A tyrosine on the face of a helix marks the middle of this binding site, with loops from both antibody chains gathered around its ring. It belongs to the target, a PAS/PAC sensor-containing diguanylate cyclase/phosphodiesterase from Nitritalea halalkaliphila, and the binder is an antibody Fv. Every structure and binding effect described here is predicted by computation, not measured.

The target sequence, which may be one domain of the protein: MLGQLFFRVNSEEELAKSRVLLENLFRNSGSLVYIKDLQGRYQEVNPKWTATTGLSPQDVYQKTDAELFPEEIAAQFMYYDTRVRTHAETLEVEEILEQENSKDTRYFISIKFPLYDGVQTMIGTGASPQKSPTENG

The starting design: VH: EVQLVESGGGLVQPGGSLRLSCAASGYTFTNNIINWVRQAPGKGLEWVGWISPKTGRATYAADFKRRFTFSLDTSKSTAYLQMNSLRAEDTAVYYCAKGPSPSPSKEDNLFVWGQGTLVTVSS VL: DIQLTQSPSSLSASVGDRVTITCSASQDVYGVLNWYQQKPGKAPKVLIYFNSKLQSGVPSRFSGSGSGTDFTLTISSLQPEDFATYYCQQLLDPPLTFGQGTKVEIK

Computed backbone of the complex, before any changes:
């Protein structure tokens, strides 16, 4: 009994350490990172994403692209998300983003990919959008 | 200049098999998903499924999962539709169509249909 | 599965008429919807993609609009070459279903 209790406590300590490490990598990434569920609802965004878009994690949690972005742009994002989910593809995508309060069109280079749980069941999609260095137009 | 050309249609008896080809040109074949769509005489359009040239993974509409199989030959920029256990109700024009892919290439970003190939299953 | 219902199934119109065709989805498709034109014996031709974007080479008299579950294809001034059957297709979620079609006939 005590041996199994010590194994459980040790396993929980290793899990907590691993979680802290992964959280530090996510939060300190030089790339924009976001995660969506299977219904396309935002679950996580990192600080780089928030600083670039002006949208906090609280602003986006459980919202779809259609609720956050102009319809034309959101439809494009959702079409490629379906392709990623359906075919288990990793896509490099140039995505157009225009915010209502901005005069400039922003282009993002995104790597979109499927996400899996520990038993290889797809649970959503992840992406690492980056701001284009130059705008053409 | 983007072209999809279907071939391999023809007359086949019920219970028979037939393989259709979709030869693609004018765009990057591996960047773009291939759809198969059919149309029975005098009827509307019916989505059969799609296949990714990058992963080889296919998704089929439920009615076709058991009898139809998609495949690819990327060296020939060609997609295939294998149809087995054919029935009279499978008589239709079969189209392949590409959807867009995000890319600097304008050709990759187009929705394009082939001209179709007729499959006739005599009862 | 997402079902698409087009209305009307057919219509008769004269050259110069404004024509509207509707496509109603069984659930939100978020504008991930295309419109096609098909003439007898020909392959479908894309007119509008992602609800409102005009395919290159398509005349500007064609337009798409709508949101949520309800979408409209409009032909602002019908031309002789526009007599055809029109289909909508949703591309949000497989199976990527089509509407049943709307036949536009000369009156």
């Amino acid at each position: 009994m005590l041996g199994q209790l010590f194994f459980r406590v040790n396993s929980e300590e290793e899990l907590a350490k691993s979680r802290v490490l992964l959280e530090n990598l996510f939060r300190n990434s030089g790339s924009l990172v976001y995660i969506k569920d299977l219904q396309g609802r935002y679950q996580e965004v990192n600080p780089k994403w928030t600083a670039t878009t002006g949208l906090s994690p609280q602003d986006v949690y459980q919202k779809t692209d259609a609720e956050l972005f102009p319809e034309e742009i959101a439809a494009q994002f959702m079409y490629y998300d379906t392709r990623v989910r359906t075919h288990a593809e990793t896509l490099e995508v140039e995505e157009i983003l225009e915010q209502e309060n901005s005069k400039d069109t922003r282009y993002f280079i995104s790597i979109k990919f499927p996400l899996y749980d520990g038993v290889q069941t797809m649970i959503g999609t992840g992406a690492s959008p980056q701001k284009s260095p130059t705008e053409n137009g | 200049e983007v072209q999809l050309v279907e071939s391999g249609g023809g007359l086949v008896q019920p219970g028979g098999s037939l393989r259709l080809s979709c030869a693609a040109s004018g765009y990057t074949f591996t960047n773009n998903i291939i759809n198969w769509v059919r149309q029975a005489p005098g009827k509307g359009l019916e989505w059969v499924g799609w296949i990714s040239p990058k992963t080889g993974r296919a998704t089929y509409a439920a009615d076709f999962k058991r009898r139809f199989t998609f495949s690819l030959d990327t060296s020939k920029s060609t997609a295939y539709l294998q149809m087995n256990s054919l029935r009279a109700e499978d008589t239709a024009v079969y189209y392949c169509a590409k959807g867009p892919s995000p890319s600097p290439s304008k050709e990759d970003n187009l929705f394009v249909w082939g001209q179709g190939t007729l499959v006739t299953v005599s009862s | 599965d997402i079902q698409l219902t087009q209305s009307p199934s057919s219509l008769s119109a004269s050259v110069g008429d404004r024509v509207t065709i509707t496509c109603s989805a069984s659930q939100d498709v978020y504008g991930v919807l295309n419109w096609y034109q098909q003439k007898p014996g020909k392959a479908p031709k894309v007119l509008i993609y992602f609800n409102s974007k005009l395919q290159s080479g398509v005349p500007s008299r064609f337009s798409g609009s709508g949101s949520g579950t309800d979408f409209t294809l409009t032909i602002s001034s019908l031309q002789p070459e526009d007599f055809a059957t029109y289909y909508c297709q949703q591309l949000l979620d497989p199976p990527l279903t089509f509407g049943q079609g709307t036949k536009v006939e000369i009156k």

Numbering runs sequentially along each chain, not by an antibody scheme. Each variant is compared with the parent sequence, meaning the best design up to that point.

The first swap is light-chain Val32→Leu, and its predicted effect is negative. In the parent sequence this CDR-L1 valine rests against the target's Ala75 and Tyr79, the central tyrosine. With leucine, the antibody cannot be placed reliably on the target. Leucine is also hydrophobic but reaches farther, so space beside the helix may be limited.

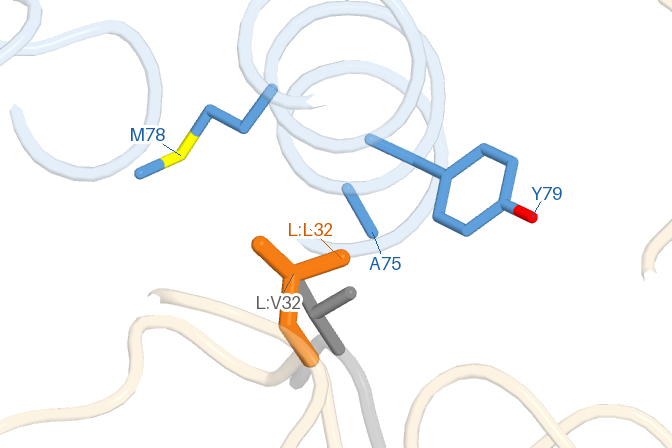
Light-chain Val32→Leu, with the old side chain in gray, the new one in orange and target Ala75, Met78 and Tyr79 in blue. The close-ups each come from a single predicted structure, whose polar contacts are dashed; the text goes by what most predictions agree on, which may be fewer bonds.

Light-chain Gly31→His + Pro94→Leu is far inferior by the score. The glycine, in CDR-L1, only grazes target Ala75, while the proline, in CDR-L3, lies against target Thr82. No dependable structure emerges for this complex. Glycine permits unusual backbone angles and proline restricts them, so either swap could reshape a loop.

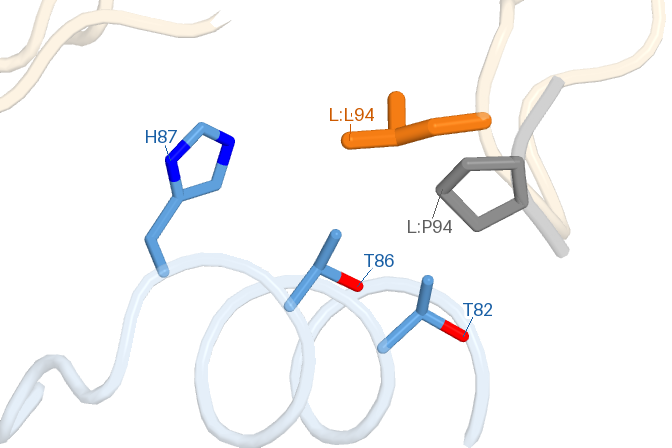
Light-chain Pro94→Leu beside target Thr82, Thr86 and His87.

For heavy-chain Ser52→Asn + light-chain Asp93→Asn, the predicted effect is strongly negative. The CDR-H2 serine fits against target His87 and Glu89 and hydrogen-bonds to the latter, and the CDR-L3 aspartate forms a salt bridge with target Arg85. The variant's own contacts are uncertain. Asparagine is bulkier than serine and lacks the charge of aspartate, so either polar interaction could suffer.

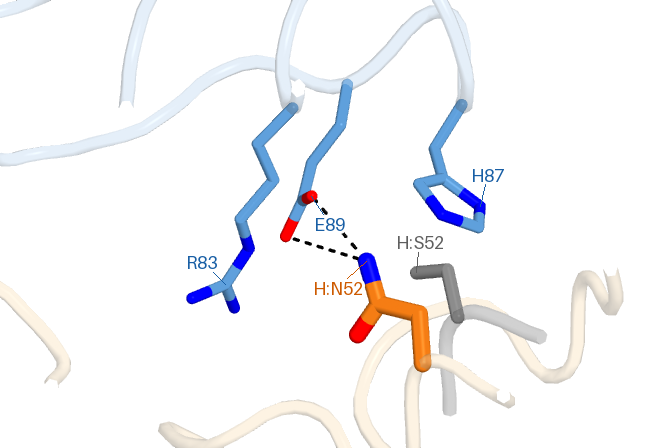
Heavy-chain Ser52→Asn with target Arg83, His87 and Glu89.

Heavy-chain Pro102→Ile + light-chain Leu91→Trp also has a large negative predicted effect. The proline, in CDR-H3, contacts target Tyr80 and Val93, and the leucine, in CDR-L3, leans on target Tyr79. The variant settles into no convincing binding mode. A loosened heavy-chain loop and an indole crowding the central tyrosine are both plausible causes.

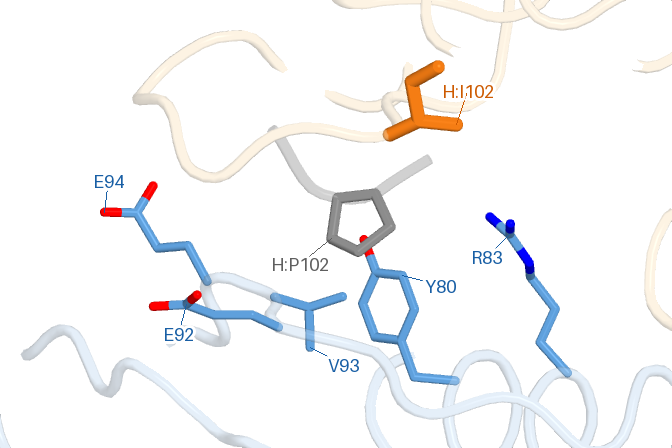
Heavy-chain Pro102→Ile near target Tyr80, Arg83 and Val93.

By the score, heavy-chain Ser52→Glu + light-chain Leu91→Thr is far inferior to the parent sequence. Without a trustworthy model of the new complex, we reason from the old contacts. Glutamate would put a negative charge beside target Glu89, where serine offers a hydrogen bond, and threonine would give target Tyr79 less hydrophobic surface than leucine does. The pair does not tell us which matters more.

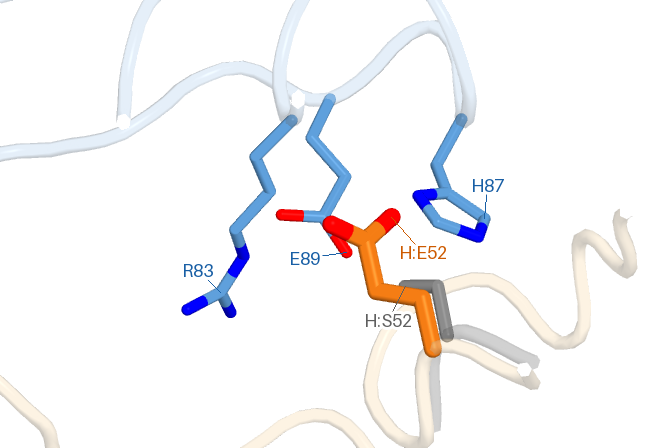
Heavy-chain Ser52→Glu laid onto the earlier design's pose, with target Arg83, His87 and Glu89.

Light-chain Tyr30→Phe is about level with the parent sequence by the score. Both rings lie against target Ala66 and Met78, which suggests that this CDR-L1 position works through its aromatic surface and gains little from the hydroxyl. The parent sequence keeps its tyrosine.

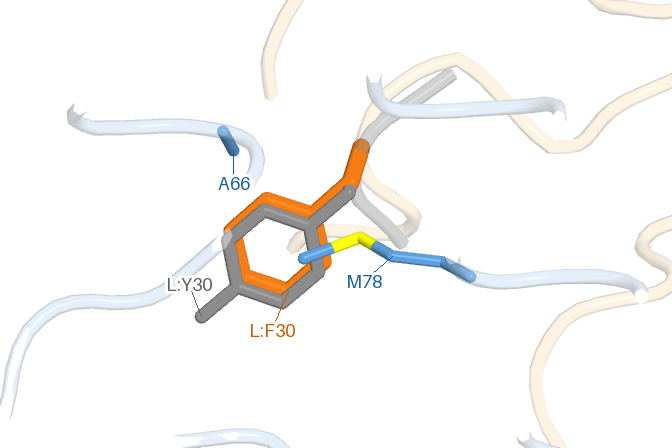
Light-chain Tyr30→Phe next to target Ala66 and Met78.

With light-chain Pro94→Ala, the predicted effect is negative. The proline ring meets target Thr82, whereas the alanine variant has no well-defined placement. Because this swap comes alone, it shows that the proline itself contributes, perhaps through that contact, perhaps by holding CDR-L3 in shape.

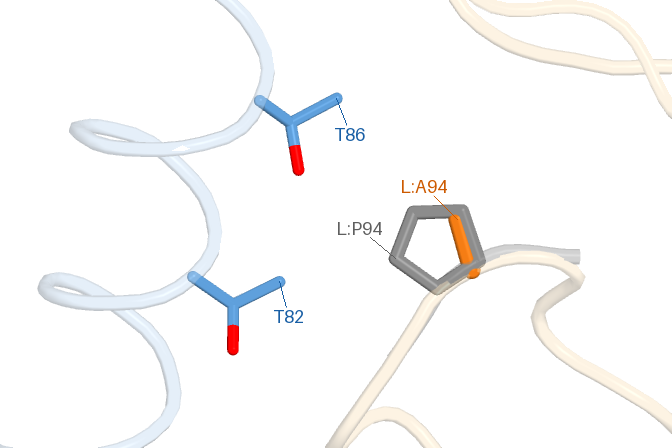
Light-chain Pro94→Ala with target Thr82 and Thr86.

Heavy-chain Ser52→Ala is far inferior by the score. Alanine removes only the hydroxyl that bonds to target Glu89, next to target His87, yet the complex can no longer be modelled with confidence. Crowding is an unlikely explanation for a smaller residue, so the reasonable inference is that this hydrogen bond helps anchor CDR-H2.

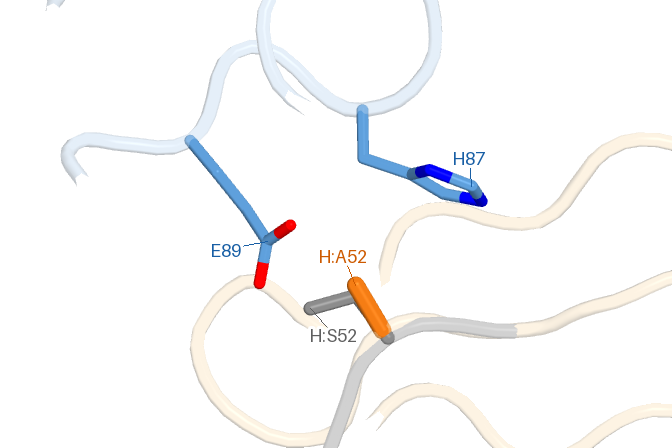
Heavy-chain Ser52→Ala beside target His87 and Glu89.

The predicted effect of light-chain Gly31→Leu is roughly neutral. Glycine hardly reaches target Ala75, while leucine extends to target Glu71. There is evidently room for a side chain, but a hydrophobic group against a charged residue probably earns little. The swap is not carried forward.

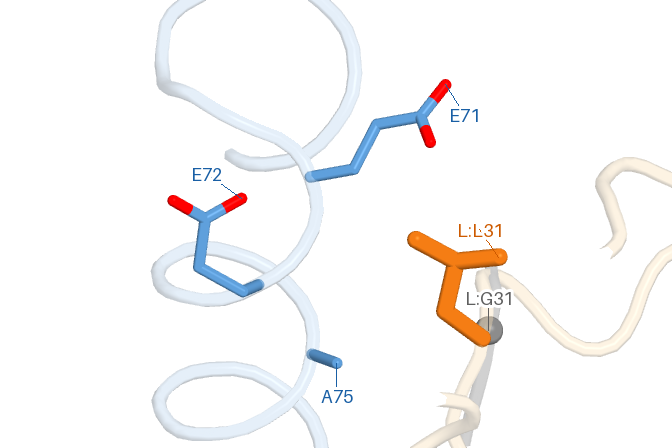
Light-chain Gly31→Leu near target Glu71, Glu72 and Ala75.

Heavy-chain Pro102→Met + light-chain Asp93→Glu comes out inferior by the score. The original residues contact target Tyr80 and Val93 and pair with target Arg85, respectively; where their replacements sit is unclear. Methionine trades a rigid ring for a flexible chain, and glutamate keeps the charge but moves it outward. Either could disturb the fit.

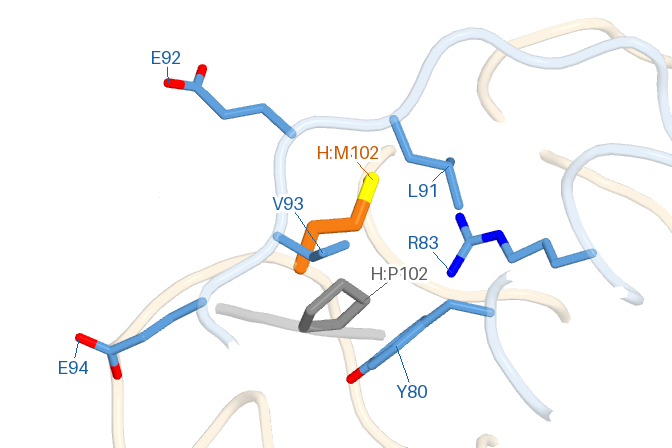
Heavy-chain Pro102→Met among target residues including Tyr80, Val93 and Glu94.

Heavy-chain Ile51→Leu leaves the score essentially unchanged. Both isomers only brush target His87, so this CDR-H2 side chain appears to play little direct part in the interface. Isoleucine stays in the parent sequence.

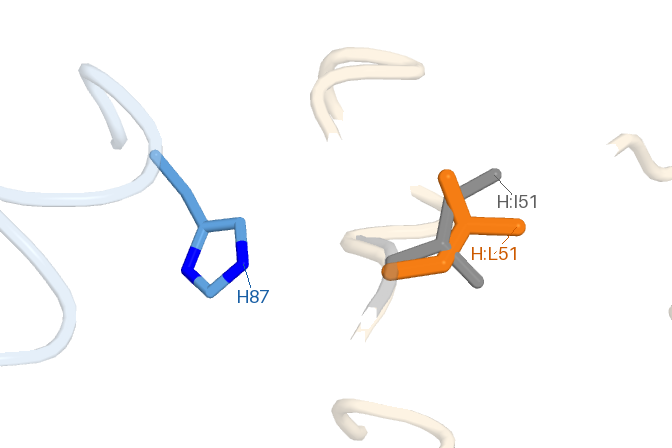
Heavy-chain Ile51→Leu with target His87.

A negative predicted effect follows from heavy-chain Ser52→Tyr + Ser101→Thr. The first serine bonds to target Glu89, while the second, in CDR-H3, makes only glancing contact with target Tyr80 and Arg83. The variant gives no reliable complex. Tyrosine has a hydroxyl too, but probably holds it too far out to stand in for serine, although the threonine may share responsibility.

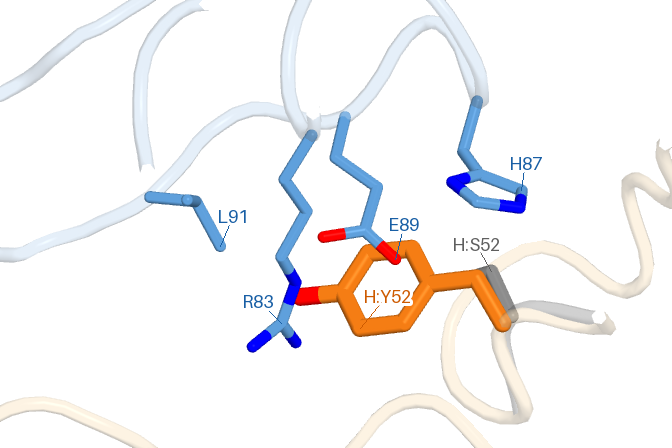
Heavy-chain Ser52→Tyr laid onto the earlier design's pose, with target Arg83, His87, Glu89 and Leu91.

Heavy-chain Ile33→Val is superior by the score. This CDR-H1 residue sits against target Arg83 and His87 both before and after the swap, and elsewhere light-chain Lys53 gains a hydrogen bond to target Gln76. The local contacts do not explain the improvement, though a shorter side chain may let the antibody settle a little differently. This variant becomes the parent sequence.

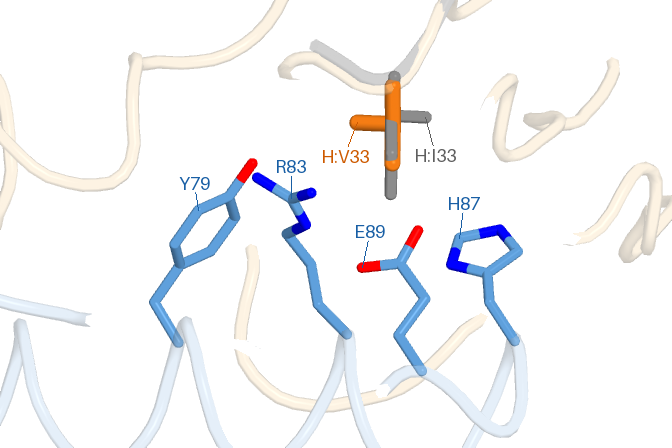
Heavy-chain Ile33→Val with target Tyr79, Arg83, His87 and Glu89.

For heavy-chain Asn31→Gln + Gly99→Asp, the predicted effect is strongly positive. In the current parent sequence, the CDR-H1 asparagine scarcely meets target Arg83, and the CDR-H3 glycine scarcely meets target Tyr79. The glutamine makes a backbone hydrogen bond to Arg83, as the asparagine does in the starting design. The aspartate lies against Tyr79, hydrogen-bonds to it and forms a salt bridge with Arg83. Next door, heavy-chain Pro100 gives up its contact with target Tyr79, and its backbone hydrogen bond moves from target Arg83 to Tyr80.

A carboxylate suits this spot because it can accept a hydrogen bond from a tyrosine while pairing with an arginine. That makes the aspartate an attractive explanation, but neither swap is tested alone. Both are carried into the parent sequence.

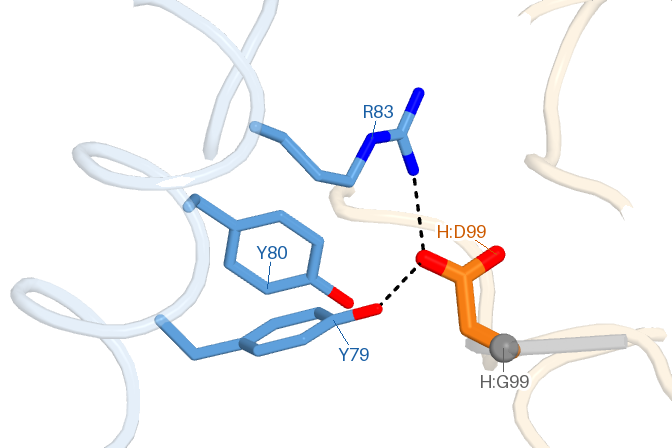
Heavy-chain Gly99→Asp beside target Tyr79, Tyr80 and Arg83.

Heavy-chain Val33→Trp + light-chain Pro94→Trp is inferior to that parent sequence by the score. The new heavy-chain tryptophan keeps the valine's contacts with target Arg83 and His87, reaches target Leu91 and hydrogen-bonds to target Glu89. The light-chain tryptophan touches target Thr86, where proline now touches both Thr82 and Thr86. Elsewhere, light-chain Leu91 gains a backbone hydrogen bond to target Arg83, but heavy-chain Gln31 loses its own, and heavy-chain Trp50 comes away from target Tyr79 and Thr82. The large rings seem to win contacts at the expense of their neighbours' fit.

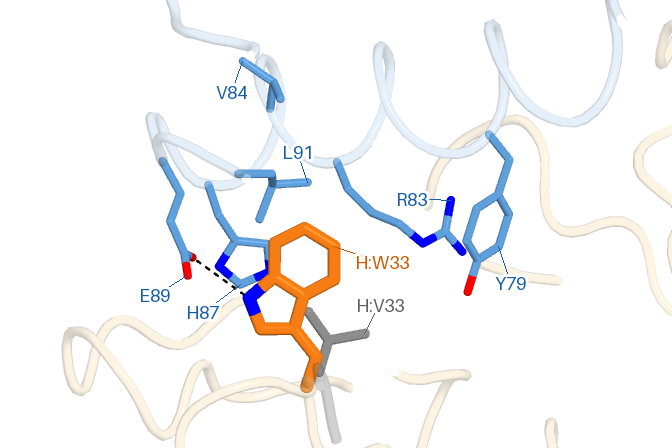
Heavy-chain Val33→Trp among target residues including Arg83, His87, Glu89 and Leu91.

The best design overall therefore carries heavy-chain Asn31→Gln + Ile33→Val + Gly99→Asp, with the light chain unchanged. It is far superior to the starting design by the score, and its interface is predicted with moderate confidence.

The final design: VH: EVQLVESGGGLVQPGGSLRLSCAASGYTFTQNVINWVRQAPGKGLEWVGWISPKTGRATYAADFKRRFTFSLDTSKSTAYLQMNSLRAEDTAVYYCAKDPSPSPSKEDNLFVWGQGTLVTVSS VL: DIQLTQSPSSLSASVGDRVTITCSASQDVYGVLNWYQQKPGKAPKVLIYFNSKLQSGVPSRFSGSGSGTDFTLTISSLQPEDFATYYCQQLLDPPLTFGQGTKVEIK

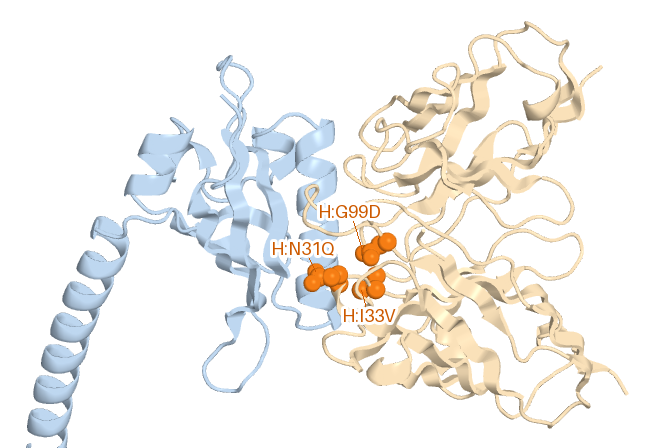
The whole final complex, with the target in pale blue, the binder in pale orange and the side chains that differ from the start as orange spheres.

The predictions favor a binder that covers the target helix from Ala75 to His87 with closely fitted hydrophobic residues and a few well-placed polar ones. Target Tyr79 is enclosed by light-chain Val32, Phe50 and Leu91 and by heavy-chain Trp50, which also stretches along the helix to His87. Target Arg83 is best served by a compact valine at heavy-chain position 33 and by aspartate at 99 together with glutamine at 31. Beside target Glu89, the preference is for the small hydroxyl side chain of heavy-chain Ser52, since every variant that replaces it is inferior. Against target Ala66 and Met78, either tyrosine or phenylalanine serves at light-chain position 30.

The predictions also favor keeping light-chain Pro94 and, on the weaker evidence of paired swaps, heavy-chain Pro102 and light-chain Leu91 and Asp93, although that aspartate's salt bridge is absent from the final model. They argue against lengthening light-chain Val32 to leucine, removing the hydroxyl of heavy-chain Ser52, or placing tryptophans at heavy-chain 33 and light-chain 94 together.